# Fitting a minibinder to aspartate 1-decarboxylase

A tyrosine on a strand of bacterial aspartate 1-decarboxylase supplies the only aromatic ring in this target site, which also includes an arginine and an acidic helix. The structures and outcomes described here all come from computation, and none has been checked in the laboratory.

Target sequence: MRLVERLKSKIHMARVTEARLDYIGSIAIDEELLDAVGIEPGEMVHVWVMDNGERFQTYVVPAPPGSGEIAVYGAAAHRAQKGHRLIIAATCWTDEWIEPRMVLVNEKNQIVQYLPFQAQAIPVELS

Starting minibinder, 65 residues: DPKPEQFNALLAIARRNGLAPYFIRWLLKQGITGGEAREMSLEEQEAIFRRFEAWAAENGYTVRR

The predicted pose of the binder on its target:
Amino acid sequence: MRLVERLKSKIHMARVTEARLDYIGSIAIDEELLDAVGIEPGEMVHVWVMDNGERFQTYVVPAPPGSGEIAVYGAAAHRAQKGHRLIIAATCWTDEWIEPRMVLVNEKNQIVQYLPFQAQAIPVELS
Amino acid sequence: DPKPEQFNALLAIARRNGLAPYFIRWLLKQGITGGEAREMSLEEQEAIFRRFEAWAAENGYTVRR
Repeated sequence: MRLVERLKSKIHMARVTEARLDYIGSIAIDEELLDAVGIEPGEMVHVWVMDNGERFQTYVVPAPPGSGEIAVYGAAAHRAQKGHRLIIAATCWTDEWIEPRMVLVNEKNQIVQYLPFQAQAIPVELS
Repeated sequence: DPKPEQFNALLAIARRNGLAPYFIRWLLKQGITGGEAREMSLEEQEAIFRRFEAWAAENGYTVRR
């Protein structure tokens, strides 16, 4: 059995609503978003910050569903600030193909569509 | 407010059945966002969830309340 790290979940272009150093390190994410992409509380996620190129990893805690909350806590708040656009990705180690669940959100962190997995590179229209 | 509370409870039912991504995607295919669903009457929310339960059954999934 050979395990491969595969993308499981992605939230694309999420906006940071709060960044606080004085909290225990985590990222709080609107639970509806977690539900949509299949991320459970306590999972580690990769975070890529579009606005400054920073990257970090942290664990997820739920924020109220439907709140649009994306809050970066602890040391990670040095790498992202309110208003920054994030790509939030979860992976898993598996010996089977999985189709990742990926969503695009608007500036209020509301889901606008599911993104299909594409085997070819797709340009992103940023407007 | 009972409207968002009931929708969040219905979402929690889908979550504990392992179907939350299916429920949210299915809603979007019906033209309904989570925000819109939270503003629907309690009766409308229940009717929509019963339609999802029917869809789930047709597709071989079990939803337990």

Every swap is made in the binder, and each variant is compared with the template, the best design so far.

## 1. I24L

Ile24, on the binder's second helix, rests against the target's Asp35 and Ala36. What does I24L do? The variant ranks higher and becomes the template. Leu24 keeps both contacts and reaches the target's Glu32, perhaps through its different branching, although binder Pro21 loses a backbone hydrogen bond to target Tyr114.

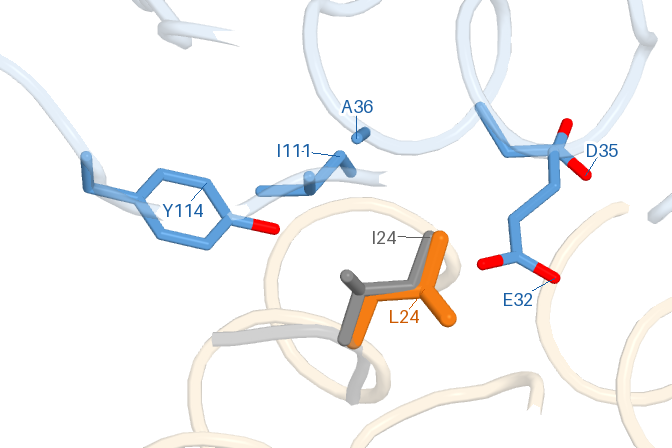
I24L, with the old side chain gray, the new one orange, and target residues including Glu32, Asp35 and Ala36 blue. Each close-up shows one of several predicted models, with close polar atoms joined by dashes; the text counts only contacts that most of the models share.

## 2. R25Q

Arg25, also on the second helix, lies against the target's Tyr114. How does the shorter, neutral side chain of R25Q fare? Predicted affinity decreases, so the template stays. No reliable binding arrangement emerges to show why.

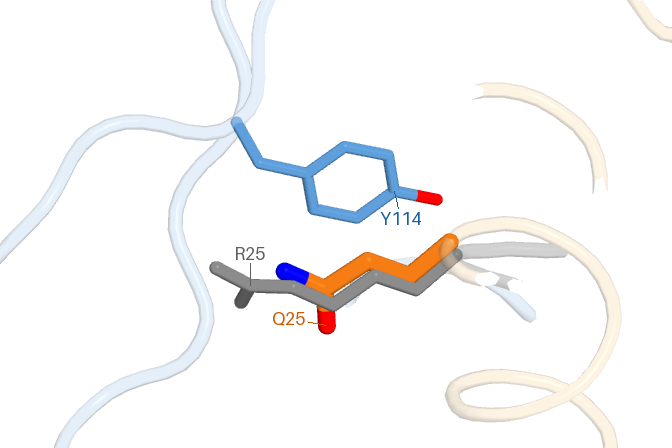
R25Q beside the target's Tyr114.

## 3. R25Q and G34T

Arg25 meets the target's Tyr114, while Gly34, on the binder's third helix, grazes target Glu32. What if R25Q comes with G34T? The pair is superior by the score, and both swaps carry forward. Gln25 keeps the tyrosine contact, and Thr34 sits against Glu32 and hydrogen-bonds to it. Since R25Q alone ranks lower, the gain points to threonine, whose hydroxyl suits a carboxylate.

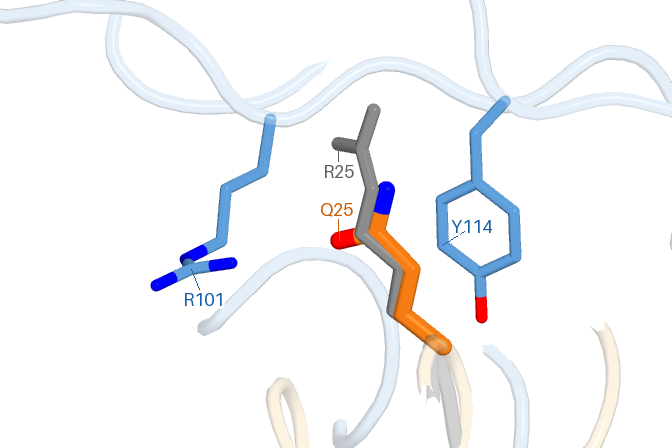
R25Q with the target's Arg101 and Tyr114.

## 4. L11I and L24A

Leu11, on the first helix, touches the target's Glu32, and Leu24 covers its Glu32, Asp35 and Ala36. What follows from L11I with L24A? This variant ranks far lower and cannot be placed with confidence. Alanine may leave a gap against the target helix, but either swap could be responsible.

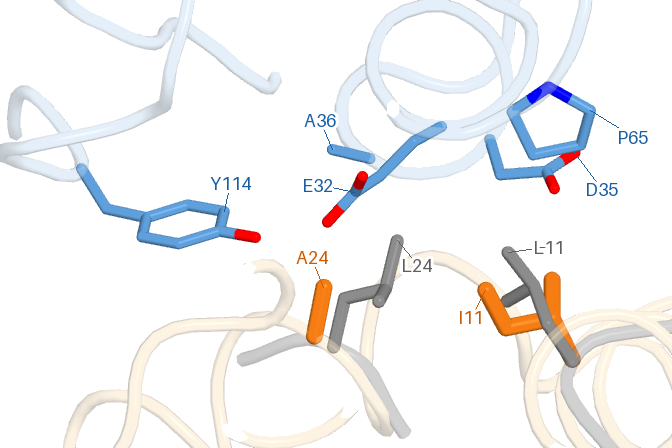
L11I and L24A with target residues including Glu32, Asp35 and Ala36.

## 5. F7K

Phe7, on the first helix, only brushes the target's Glu32. How does F7K do beside that acid? Predicted affinity decreases sharply, and the binder's placement becomes uncertain. The ring may support the binder's own fold, since its faint target contact explains little.

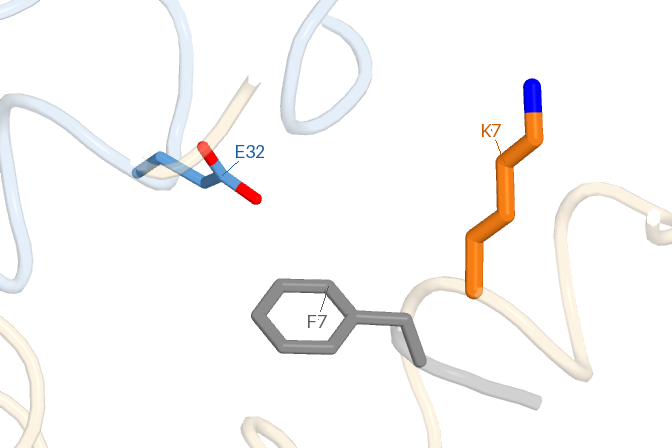
F7K near the target's Glu32.

## 6. Y22R

Tyr22, on the second helix, just reaches the target's Arg101. What comes of Y22R? The result is inferior by the score. Arg22 puts a positive charge near Arg101, suggesting repulsion, and binder Leu24 loses its contact with target Glu32.

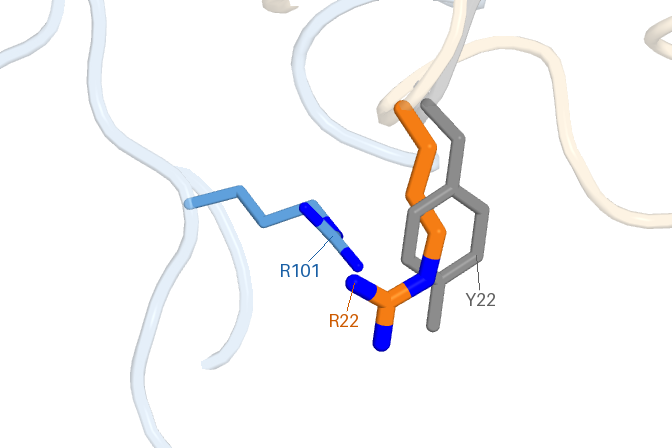
Y22R beside the target's Arg101.

## 7. F7L and L24I

Phe7 skims the target's Glu32, which Leu24 contacts along with Asp35 and Ala36. Where do two hydrophobic swaps, F7L and L24I, leave the design? It ranks lower. Leu7 has no lasting target contact and Ile24 gives up Glu32, though binder Pro21 regains its backbone hydrogen bond to target Tyr114. The cost cannot be assigned to either swap alone.

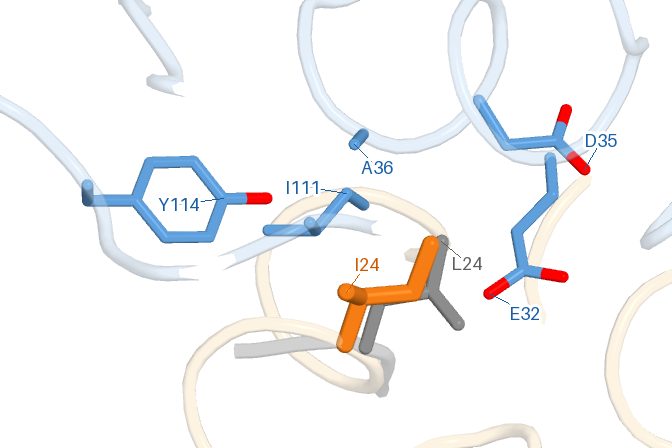
L24I among the target's Glu32, Asp35, Ala36 and Tyr114.

## 8. P21L and Q25R

On the second helix, Pro21 leans on the target's Arg101 and Gln25 on its Tyr114. What happens with P21L and Q25R? The variant is far inferior by the score. Leu21 touches target Ala36 and Arg101, and Arg25 keeps Tyr114, but binder Leu11 loses target Glu32. Proline's rigidity may help position the helix, though the two effects are not separated.

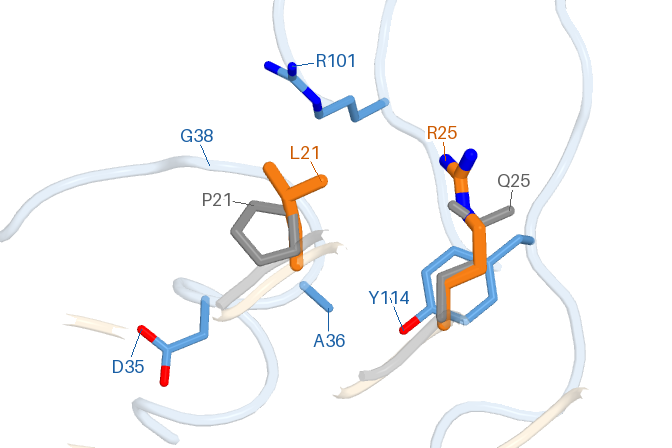
P21L and Q25R with target residues including Ala36, Arg101 and Tyr114.

## 9. Y22E and T34L

Tyr22 lightly touches the target's Arg101, and Thr34 hydrogen-bonds to its Glu32. How do Y22E and T34L fare together? Predicted affinity decreases greatly, with no dependable model of the complex. Leucine has no hydroxyl to offer Glu32, a plausible cause that this pair cannot establish.

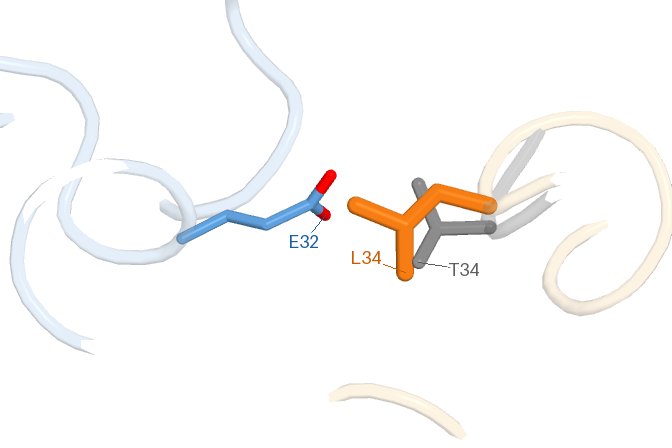
T34L near the target's Glu32, with the variant overlaid on the template's pose.

## 10. Y22K and Q25W

Tyr22 sits at the fringe of the target's Arg101, while Gln25 contacts its Tyr114. What do Y22K and Q25W bring? Together they rank far lower, and the binding geometry is unresolved. Lysine might repel Arg101, or the bulky tryptophan might crowd Tyr114.

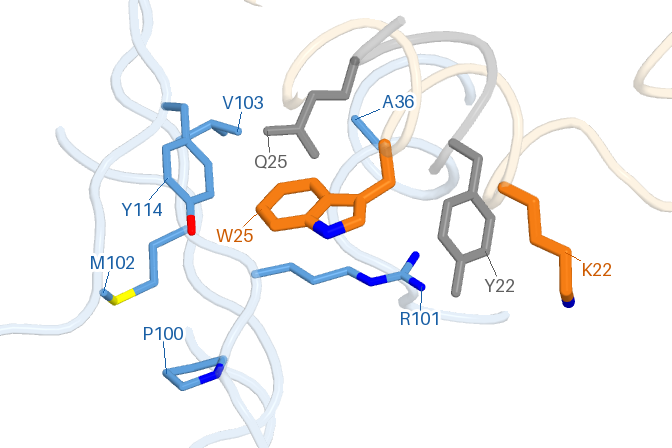
Y22K and Q25W with target residues including Arg101 and Tyr114.

## 11. R15H

Arg15, on the first helix, lies against the target's Glu31 and Asp35 and forms salt bridges with both. What is the effect of R15H? A large decrease in predicted affinity follows, and no clear placement is found. Histidine, shorter and mostly neutral, probably cannot bridge the two acids.

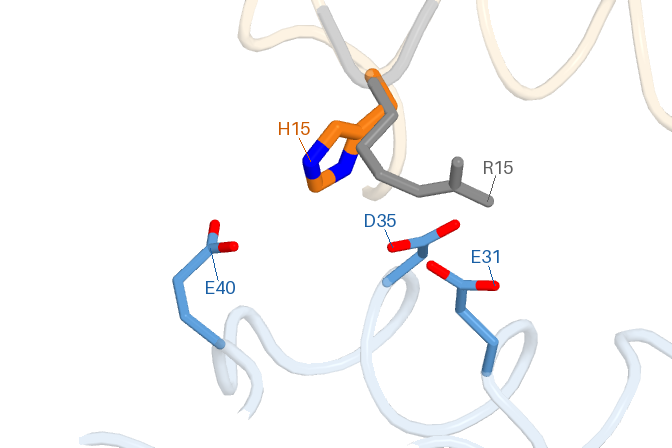
R15H with the target's Glu31, Asp35 and Glu40.

## 12. N8W and P21N

Asn8, on the first helix, touches Pro65 in a target loop, and Pro21 meets target Arg101. How does N8W with P21N compare? It is much inferior by the score and lacks a trustworthy pose. Extra bulk at the loop or a looser second helix could each contribute.

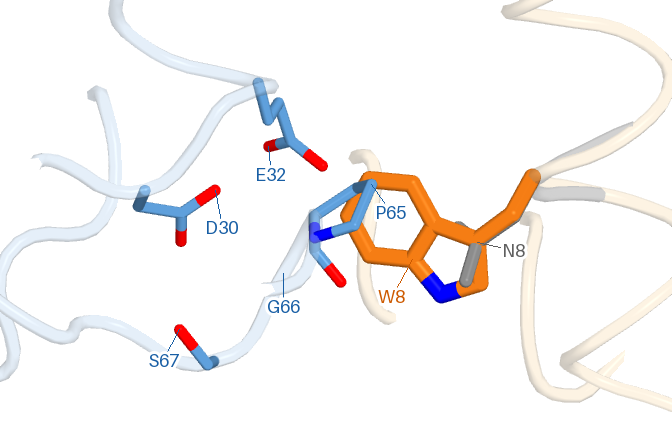
N8W near the target's Pro65 and Gly66, with the variant overlaid on the template's pose.

## 13. Y22E and G35A

Tyr22 grazes the target's Arg101, while Gly35, on the third helix, has no consistent partner. What results from Y22E with G35A? Predicted affinity increases, and both swaps join the template. Glu22 forms a salt bridge with Arg101, and Ala35 brushes target Gln110. Charge pairing and alanine's preference for helices may both help, but neither swap is tested alone.

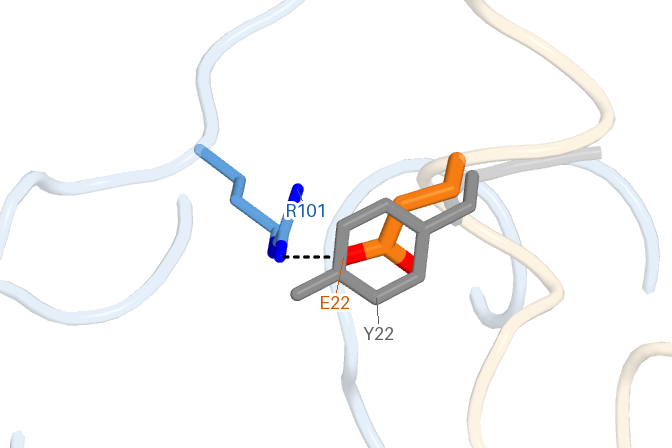
Y22E beside the target's Arg101.

## 14. L24I

Leu24 rests on the target's Glu32, Asp35 and Ala36. What does L24I do in this template? It ranks higher and is kept. Ile24 trades Glu32 for target Tyr114, and binder Pro21 recovers its backbone hydrogen bond to that tyrosine. Leucine is preferred in variant 1, so the better isomer apparently depends on the surrounding residues.

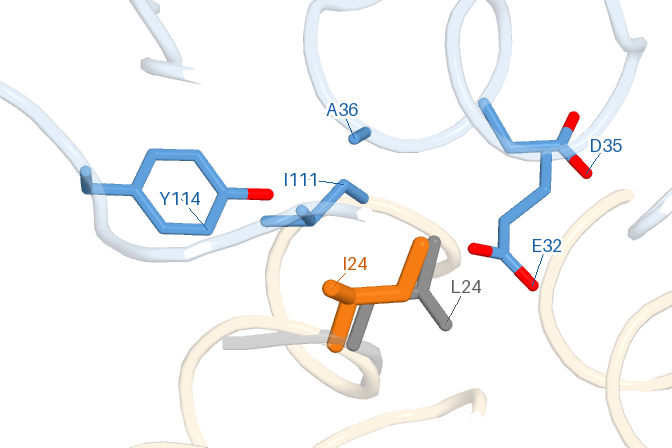
L24I with the target's Glu32, Asp35, Ala36 and Tyr114.

## 15. A35D

The binder's Ala35 now sits against Gln110 in a target loop. What does A35D change? Predicted affinity decreases, even though the aspartate keeps that contact and adds a hydrogen bond to Gln110. The contacts do not explain this, although another negative charge may be costly at an acidic site.

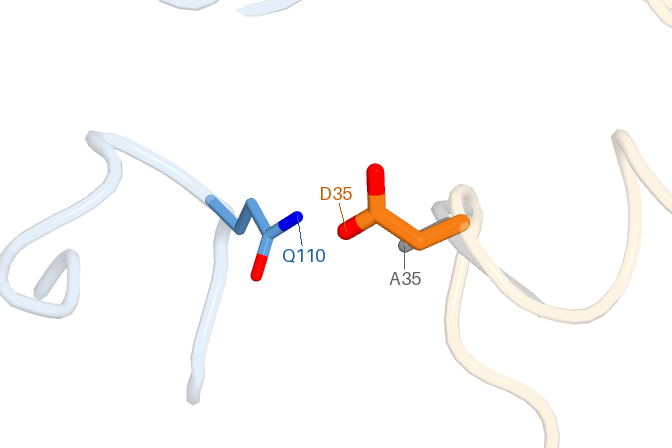
A35D beside the target's Gln110.

## 16. R38F

Arg38, on the third helix, makes a salt bridge with the target's Glu32. Where does R38F rank? It falls far lower than the template, with no convincing bound arrangement. Phenylalanine cannot pair with the acid, which likely accounts for the drop.

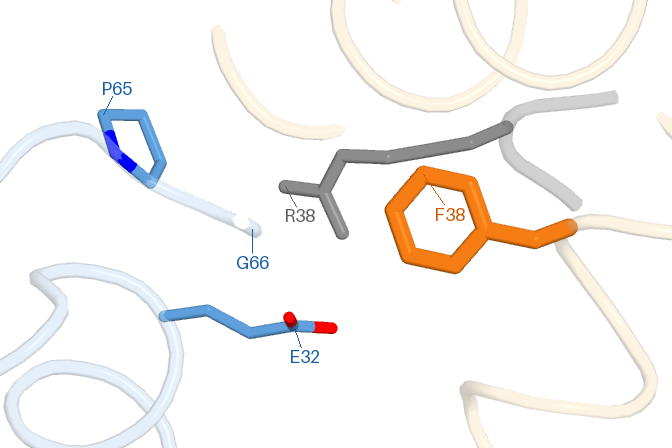
R38F with the target's Glu32, Pro65 and Gly66.

## What the target wants

Variant 14 is the best overall and ranks far higher than the start, with a confidently predicted interface. It carries Y22E, R25Q, G34T and G35A, with position 24 back at isoleucine.

Final sequence: DPKPEQFNALLAIARRNGLAPEFIQWLLKQGITTAEAREMSLEEQEAIFRRFEAWAAENGYTVRR

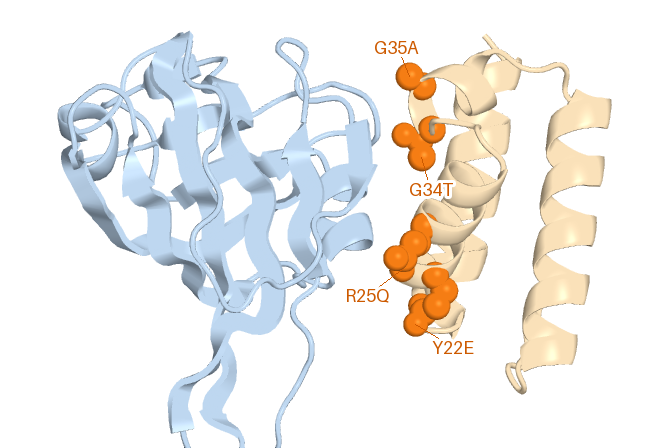
The final complex, with the target pale blue, the binder pale orange and side chains that differ from the start as orange spheres.

The predictions favor a binder that complements the target's charges. Along the acidic helix, binder Arg15 pairs with Glu31 and Asp35, while binder Arg38 and the Thr34 hydroxyl engage Glu32. Opposite the target's Arg101, the best design places glutamate at position 22.

They also favor moderate-sized side chains for packing. Binder Leu11 and Ile24 cover the target helix, and Ile24, Gln25 and Leu28 gather around target Tyr114, which hydrogen-bonds to the binder's Pro21 backbone. The best design retains Phe7 and Asn8 and sets a small alanine against target Gln110.

On this evidence, avoid giving up either salt-bridging arginine, placing a positive charge at binder position 7 or 22, or putting aspartate at 35. Replacing Pro21 or Thr34 and shrinking position 24 also look unfavorable, though those warnings rest on paired swaps.